Designing a nanobody against archaeal SRP19

The binder covers a patch of the archaeal signal recognition particle 19 kDa protein (SRP19) formed by parts of two helices, their adjoining loops and the N-terminal tail. Every structure and outcome described here comes from a model's prediction rather than an experiment.

Target sequence: MKQPGKRVIWPANLDSTKSREEGRKLAKGLAVQAPRLEEINEAATRLSLEAEVAAGKSRPRSWWEKGGYVILPKNDARTTMLRSLASEIKKIRAAKSSQEKTRK

Starting nanobody: EVQLVESGGGLVQAGGSLRLSCAASGFISRIGLGTWYRQAPGKEREWVAAIVGDDYADYADSVKGRFTISRDNSKNTVYLQMNSLKPEDTAVYYCNVYARDYGGRYGDYWGQGTQVTVSS

Predicted structure:
Amino acid sequence: MKQPGKRVIWPANLDSTKSREEGRKLAKGLAVQAPRLEEINEAATRLSLEAEVAAGKSRPRSWWEKGGYVILPKNDARTTMLRSLASEIKKIRAAKSSQEKTRK
Amino acid sequence: EVQLVESGGGLVQAGGSLRLSCAASGFISRIGLGTWYRQAPGKEREWVAAIVGDDYADYADSVKGRFTISRDNSKNTVYLQMNSLKPEDTAVYYCNVYARDYGGRYGDYWGQGTQVTVSS
Repeated sequence: MKQPGKRVIWPANLDSTKSREEGRKLAKGLAVQAPRLEEINEAATRLSLEAEVAAGKSRPRSWWEKGGYVILPKNDARTTMLRSLASEIKKIRAAKSSQEKTRK
Repeated sequence: EVQLVESGGGLVQAGGSLRLSCAASGFISRIGLGTWYRQAPGKEREWVAAIVGDDYADYADSVKGRFTISRDNSKNTVYLQMNSLKPEDTAVYYCNVYARDYGGRYGDYWGQGTQVTVSS
């Protein structure tokens, strides 16, 4: 039985500001606005998924946008993985917003 | 060392139910991704269901509404509840687990498979 490989996840894949032609792979309402590589990496860690970050890379169709990508375990449930990452990023952002309010 | 123990397979009549279990033993601190696959004789292996964390589960169209994937972190176990079973569900079911151990290392583990046979 073969071991799962790795899959490239571009920030555009879960970005609500991108069209599907630009690389979004989630319904817009499930996606997150302009996710950063560090947020994707933190989300993967919280989900117990090993992430490998490759900064400074561009998608072929977005060569002018250099932000990098994340390598995650490959599986046949890509949408489930992307949804979980987007949801976790939203939780990370909500927690930071609460902390900022408390400090003020 | 980590071992996966699959259980819950067997022979059942159409319309019946089975619950498959995939327990990870050893030094696993958390399961990140649990996946079930199946392979019928003469067919290619197909994905059945996946769960990421506690919150996200997804299913192949052929089992949606009948099967439920879940997990119990306290037991490091992934489950597949199979209801309304049909003869076409007959296959060897395989569990795949991607998990972090207590040393912070990640591993990808496969079960040996468990036979599910649904008679008409």

Residues are numbered sequentially along each chain, with no antibody numbering scheme. Each trial edits the template, meaning the best design so far, and is compared with it. Edits are carried forward only where stated. Residues belong to the binder unless marked as the target's.

Trial 1. Val52→Pro + Tyr106→Ser + Asp108→Asn. Val52 in CDR2 rests on target Leu47, Thr80 and Ser84. In CDR3, Tyr106 covers target Ser48, Leu49 and Glu50, and Asp108 meets target Pro4. The combination is a large predicted loss for binding. No reliable pose emerges; proline may distort CDR2, and serine offers little of the lost ring's surface.

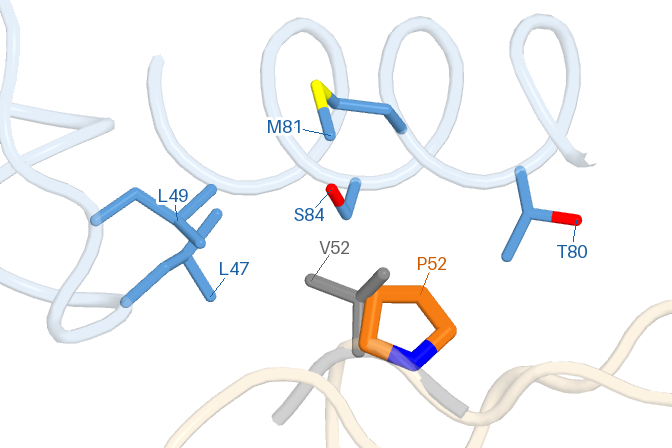
Val52→Pro overlaid on the template's pose near target Leu47, Thr80 and Ser84, with the old side chain gray, the new one orange and target residues blue. Only one of the repeated predictions is pictured each time, with dashes for its possible hydrogen bonds; the text counts only contacts that most of the models share.

Trial 2. Ile31→Leu + Tyr56→Trp. Ile31 in CDR1 grazes target Ser48, while Tyr56 in CDR2 lies against Ser84 and Ser87 of a target helix. These edits are expected to leave the binder holding the target far less tightly. The variant has no dependable placement, and the old contacts do not explain why.

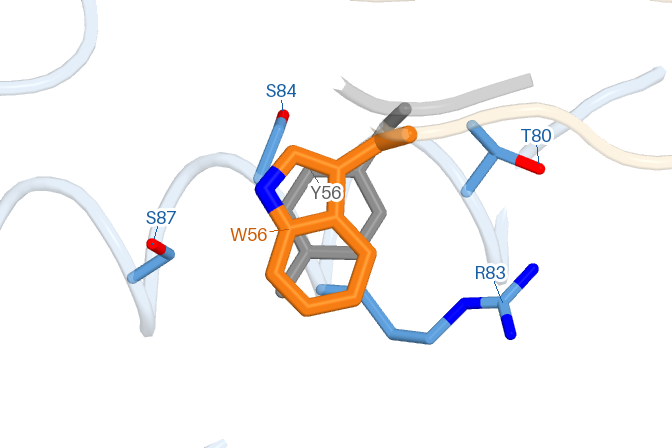
Tyr56→Trp beside target Arg83, Ser84 and Ser87.

Trial 3. Val52→Leu + Asp108→Ser. Val52 touches target Leu47, Thr80 and Ser84, and Asp108 touches target Pro4. The predicted affinity exceeds the template's, and both edits are carried forward. Leu52 additionally reaches target Leu49 and Met81, whereas Ser108 has no lasting contact. Fuller burial of this hydrophobic patch may offset the hydrogen bonds lost from Asp58 to target Thr80 and from Tyr98 to the target Glu50 side chain.

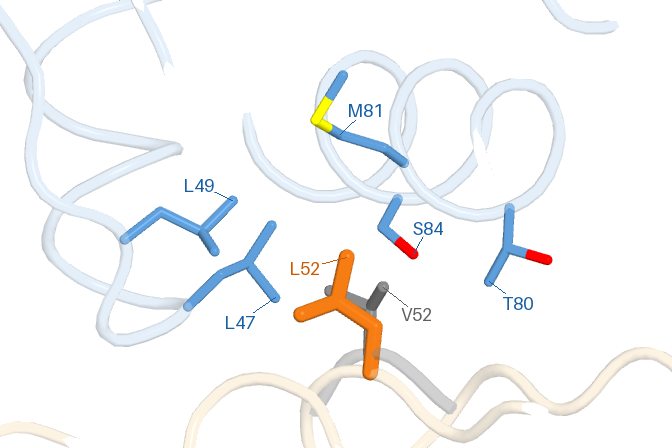
Val52→Leu among target Leu47, Leu49 and Met81.

Trial 4. Arg30→His + Tyr98→Ser + Tyr106→Phe. Arg30 in CDR1 leans on target Ser48. Tyr98 in CDR3 contacts target Leu49 and Pro73 and hydrogen-bonds to the target Glu50 backbone, while Tyr106 spans target residues 48–50. As modelled, this is a loss for binding. Phe106 preserves the packing, but His30 and Ser98 only brush the target, so the cost probably lies with these two shorter side chains.

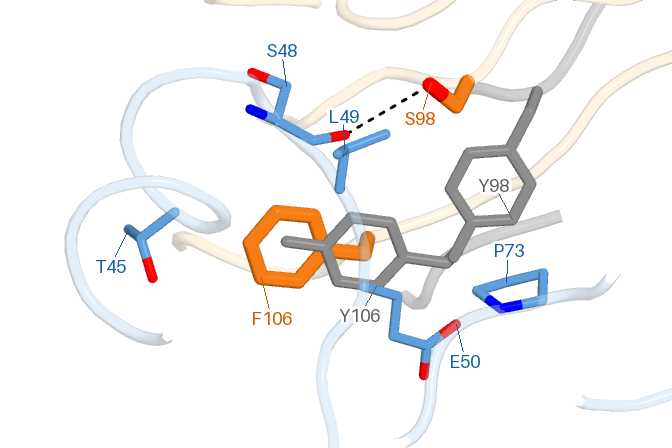
Tyr106→Phe and Tyr98→Ser near target Leu49, Glu50 and Pro73.

Trial 5. Leu52→Met + Tyr56→Trp + Tyr106→Asn. Leu52 fills the patch around target Leu47, Leu49 and Met81. Tyr56 touches target Ser84 and hydrogen-bonds to target Ser87, and Tyr106 covers target residues 48–50. The variant is predicted to bind less tightly. Met52 loses target Thr80, Trp56 shifts to target Thr80 and Arg83, and Tyr98 loses its backbone partner. New bonds from Asn106 to the target Leu49 backbone and from Asp54 to target Lys91 apparently do not compensate.

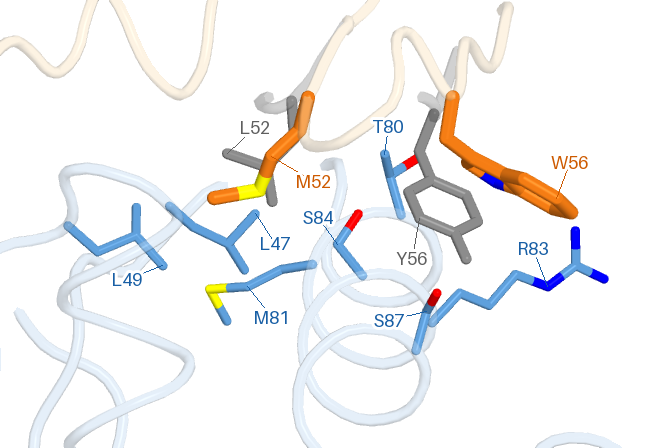
Leu52→Met and Tyr56→Trp near target Leu47, Met81, Arg83 and Ser84.

Trial 6. Gly53→Leu + Ala57→Leu. These small CDR2 residues sit at the fringes of target Leu47 and Arg83, respectively. The computed affinity trails the template's by a wide margin. No convincing complex forms, perhaps because the loop needs glycine's flexibility or has no room for leucine at 53.

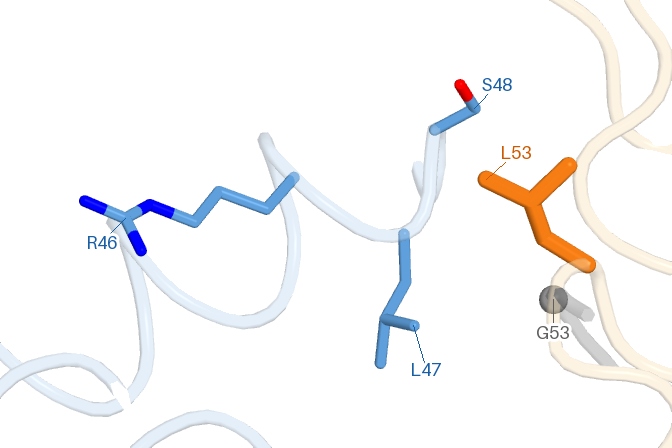
Gly53→Leu beside target Arg46, Leu47 and Ser48.

Trial 7. Arg30→Lys + Leu33→Phe + Ala57→Thr. Arg30 contacts target Ser48, Leu33 in CDR1 contacts target Asn75, and Ala57 skims target Arg83. Together they are a large predicted gain for binding, and all three enter the template. Phe33 extends to target Leu49 and Met81, Lys30 hydrogen-bonds to the target Arg46 backbone, and the Thr57 backbone bonds to target Arg83. Thr35 also gains a hydrogen bond to target Asn75. The ring plausibly completes a hydrophobic core, though the credit cannot be divided.

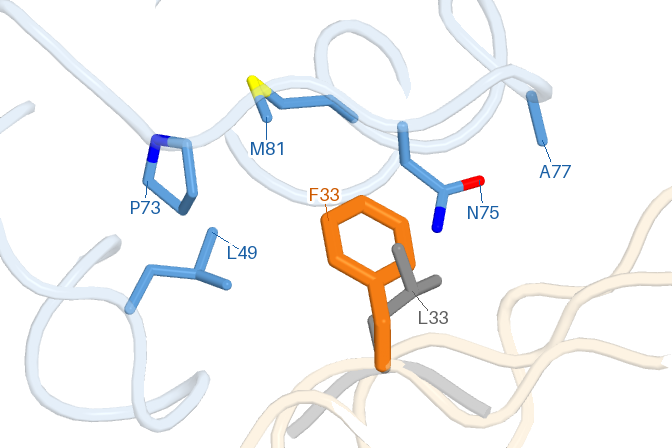
Leu33→Phe among target Leu49, Asn75 and Met81.

Trial 8. Leu52→Val + Thr57→Met. Leu52 now rests on target Leu47, Leu49 and Ser84, and Thr57 bonds to target Arg83 through its backbone. The prediction has the binder holding about as tightly as before, so the template stays. Val52 trades target Leu49 for Thr80 and Met81, and Met57 keeps the backbone bond. Lys30 and Thr35 lose their hydrogen bonds while Asp58 regains one to target Thr80, changes that may roughly cancel.

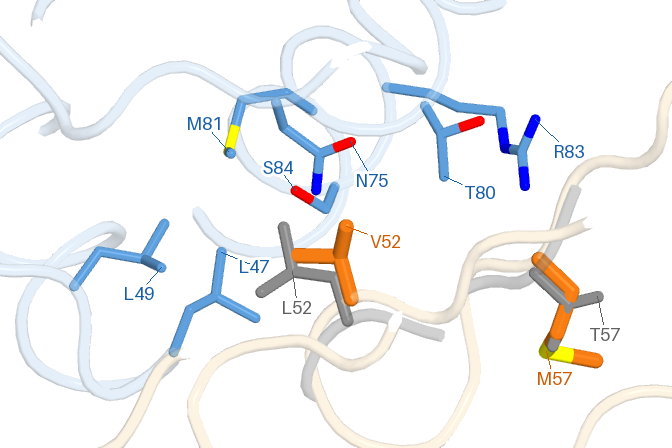
Leu52→Val and Thr57→Met near target Leu47, Met81 and Arg83.

Trial 9. Lys30→Leu + Ser108→Gly. Lys30 bonds to the target Arg46 backbone and touches target Ser48, while Ser108 now hydrogen-bonds to the target Lys2 backbone. The expected affinity falls far short of the template's. The pose becomes uncertain; leucine cannot donate lysine's side-chain bond, and glycine may loosen CDR3.

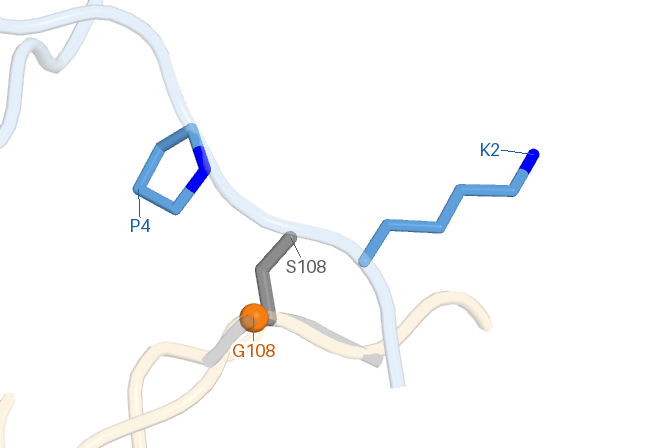
Ser108→Gly overlaid on the template's pose near target Lys2 and Pro4.

Trial 10. Tyr56→Phe + Asp58→Glu. Tyr56 touches target Leu47 and Ser84 and hydrogen-bonds to target Ser87, Glu88 and Lys91. Asp58 in CDR2 hardly reaches target Thr79, Thr80 and Arg83. The pair is a modelled gain for binding and is carried forward. Phe56 lies on target Arg83, Ser84 and Ser87 without hydrogen bonds. Glu58 bonds to the backbone of target Arg78, Thr79 and Thr80 and to both threonine side chains. Its extra length probably lets the carboxylate cap the start of the helix.

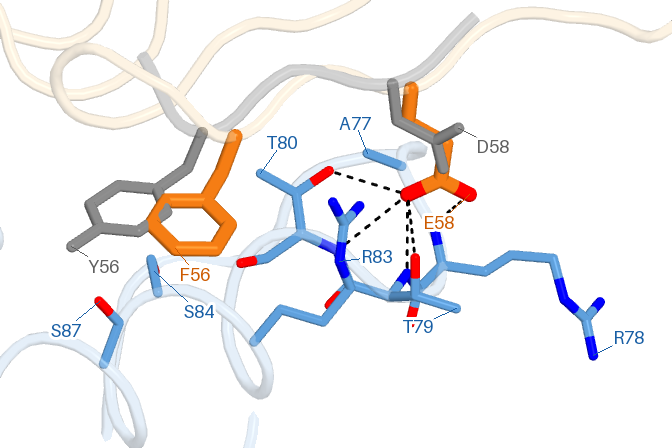
Tyr56→Phe and Asp58→Glu along target Arg78, Thr79, Thr80, Arg83 and Ser84.

Trial 11. Ile31→Ser + Tyr106→Asp. Ile31 lightly touches target Leu47 and Ser48. Tyr106 covers target residues 48–50, and its backbone bonds to target Gln3. Binding is predicted to be much looser. No trustworthy pose is found. Aspartate may be repelled by target Glu50, and Ile31 may help shape CDR1.

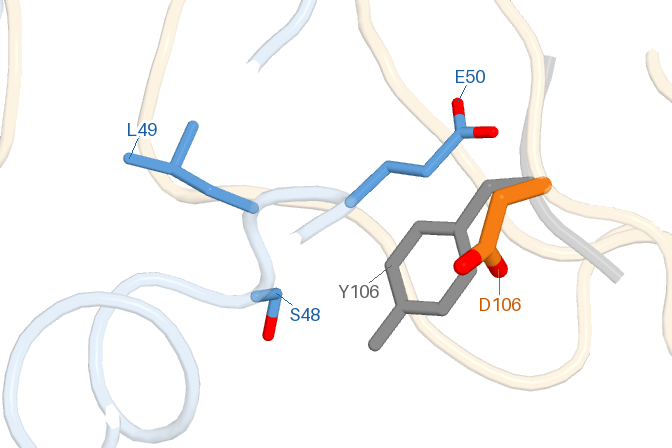
Tyr106→Asp beside target Ser48, Leu49 and Glu50.

Trial 12. Phe33→Lys + Ala50→His. Phe33 nestles among target Leu49, Asn75, Thr80 and Met81, while Ala50 in CDR2 grazes target Asn75 and Ala77. The modelled affinity is far below the template's. The binder finds no settled position, plausibly because lysine buries a charge and histidine crowds the target loop.

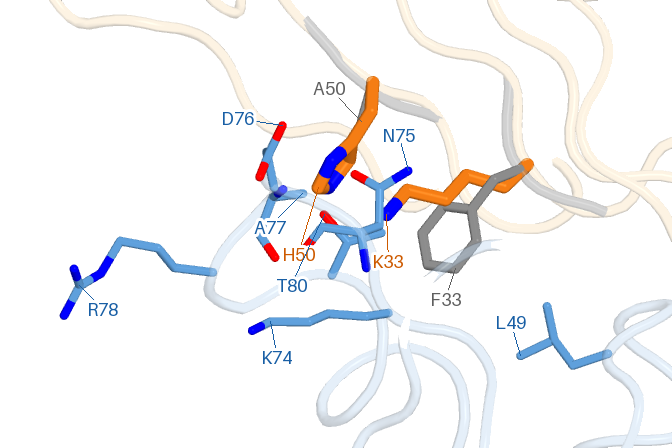
Phe33→Lys and Ala50→His overlaid on the template's pose near target Leu49, Asn75 and Ala77.

Trial 13. Lys30→Glu + Gly32→Trp + Gly107→Ile. Lys30 bonds to the target Arg46 backbone, Gly32 skirts target Leu47 and Ser48, and Gly107 skirts the target's first three residues. The set is a heavy predicted loss for binding. No clear pose remains. Glutamate cannot donate a bond to a backbone carbonyl, and either glycine site may lack room for bulk.

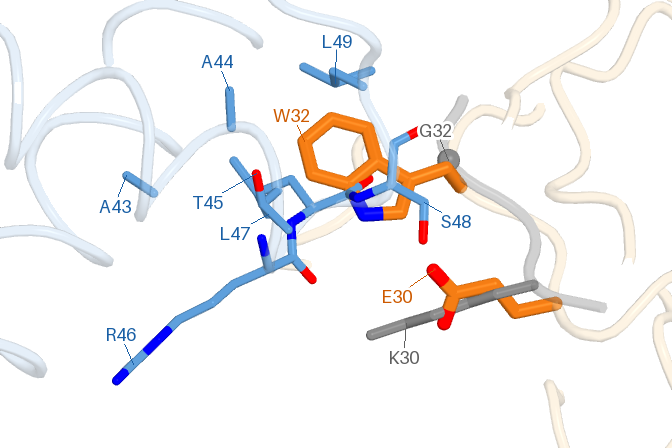
Gly32→Trp and Lys30→Glu overlaid on the template's pose near target Arg46, Leu47 and Ser48.

Trial 14. Phe33→Leu + Thr57→Ile. Phe33 contacts target Leu49, Asn75, Thr80 and Met81, and the Thr57 backbone bonds to target Arg83. The edits are computed to leave the binder attached far less tightly. Leu33 retains only target Asn75, Ile57 loses the backbone bond, and Thr35 no longer bonds to target Asn75. An underfilled core is a likely cause, though Ile57 may contribute.

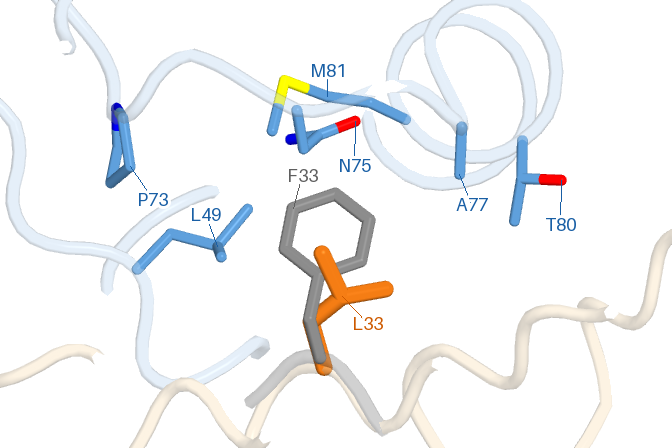
Phe33→Leu among target Leu49, Asn75, Thr80 and Met81.

Trial 15. Phe56→Tyr + Tyr98→Trp + Arg105→Glu. Phe56 lies along the target helix. Tyr98 touches target Pro4, Leu49 and Pro73 and bonds to the target Glu50 backbone, while Arg105 brushes target Met1. The predicted affinity lags well behind the template's. The complex is poorly defined. Earlier templates accommodate Tyr56, so suspicion falls on the bulk of Trp98 or the charge reversal at 105.

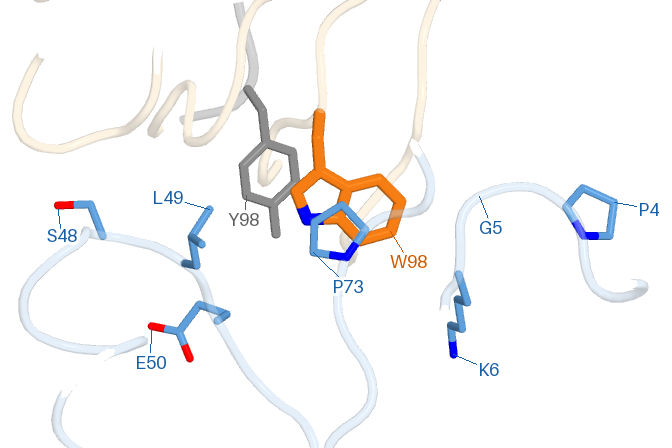
Tyr98→Trp near target Pro4, Leu49, Glu50 and Pro73.

Trial 16. Phe33→Tyr + Leu52→Tyr + Phe56→Leu. Phe33 and Leu52 share target Leu49, Thr80 and Met81, and Phe56 covers target Arg83, Ser84 and Ser87. This is a large expected loss for binding. No credible pose results, probably because two tyrosines overfill the core and bury their hydroxyls.

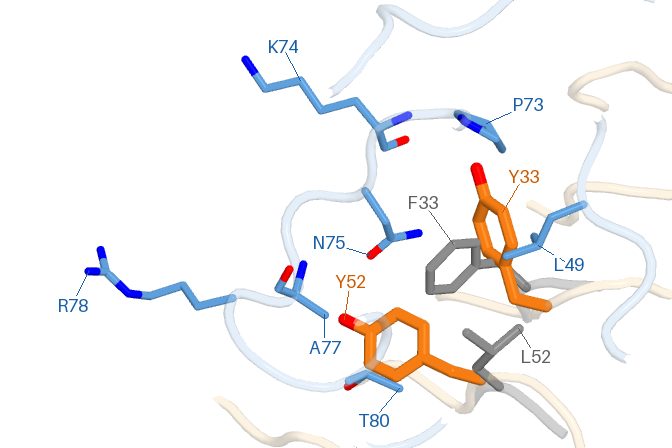
Leu52→Tyr and Phe33→Tyr overlaid on the template's pose near target Leu49, Asn75 and Thr80.

Trial 17. Tyr106→Ala + Gly107→Ser. Tyr106 spans target residues 48–50 and bonds through its backbone to target Gln3, while Gly107 sits loosely by the target's tail. The predicted grip is much weaker. Ala106 keeps only target Leu49 and Glu50, Ser107 makes no lasting contact, and Ser108 loses its backbone pairing with target Lys2. CDR3 appears to let go of the tail.

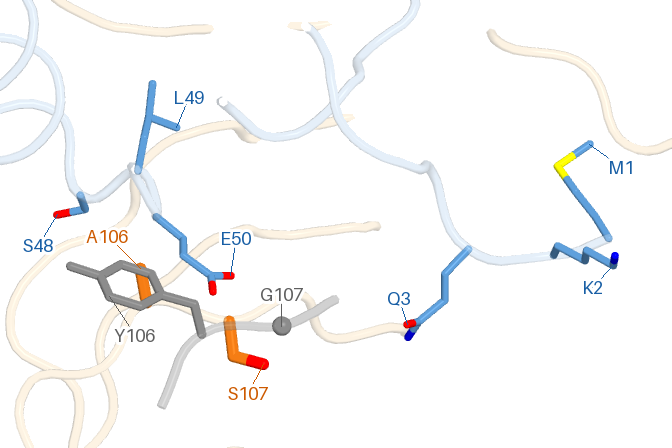
Tyr106→Ala and Gly107→Ser near target Lys2, Gln3, Leu49 and Glu50.

Trial 18. Tyr98→Phe + Tyr106→Leu + Ser108→Pro. Tyr98 bonds to the target Glu50 backbone, Tyr106 covers target residues 48–50, and the backbones of Tyr106 and Ser108 hold target Gln3 and Lys2. The computed affinity trails the template's greatly. All these hydrogen bonds disappear, consistent with Phe98 lacking a hydroxyl and Pro108 a backbone NH. Leu106 also loses target Ser48, and a new salt bridge from Asp54 to target Lys91 seems too little to compensate.

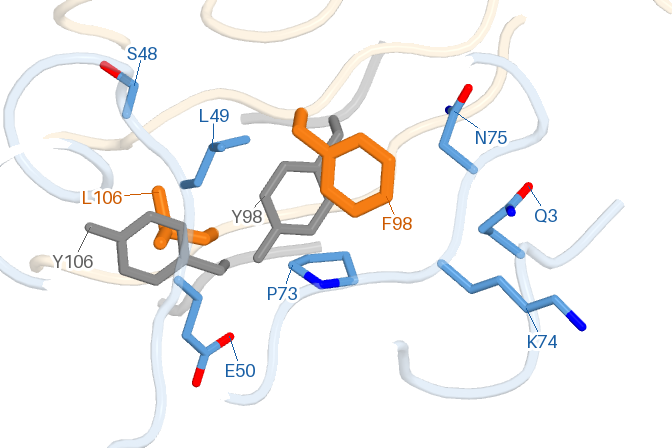
Tyr98→Phe and Tyr106→Leu near target Leu49, Glu50 and Pro73.

The best design overall comes from trial 10 and carries Arg30→Lys + Leu33→Phe + Val52→Leu + Tyr56→Phe + Ala57→Thr + Asp58→Glu + Asp108→Ser. Its interface is modelled with confidence, and it is predicted to bind far better than the starting nanobody.

Final sequence: EVQLVESGGGLVQAGGSLRLSCAASGFISKIGFGTWYRQAPGKEREWVAAILGDDFTEYADSVKGRFTISRDNSKNTVYLQMNSLKPEDTAVYYCNVYARDYGGRYGSYWGQGTQVTVSS

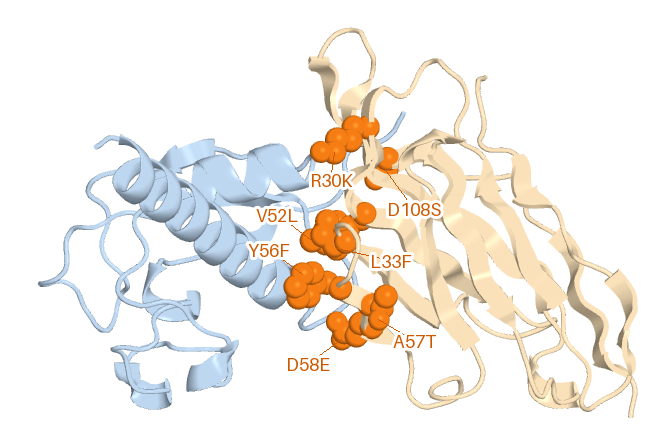
The final complex, with the target pale blue, the binder pale orange and side chains that differ from the start shown as orange spheres.

The predictions favor a hydrophobic core over target Leu47, Leu49 and Met81, built from phenylalanine at binder position 33 and leucine, or possibly valine, at 52. Around it they favor Lys30 for the target Arg46 backbone, Glu58 for target residues 78–80, Phe56 against the helix and a backbone bond from 57 to target Arg83. Thr35, Tyr37 and Trp47 hold the loop at target residues 75–77. In CDR3, they favor tyrosines at 98 and 106 beside target Leu49 and Glu50, with Ser108 pairing with the target's tail.

Because every trial combines edits, the cautions are inferences. The predictions disfavor charged or oversized side chains in the core, proline at 52 or 108, replacing the glycines at 32, 53 and 107, and changing either of those CDR3 tyrosines, especially to something small or acidic.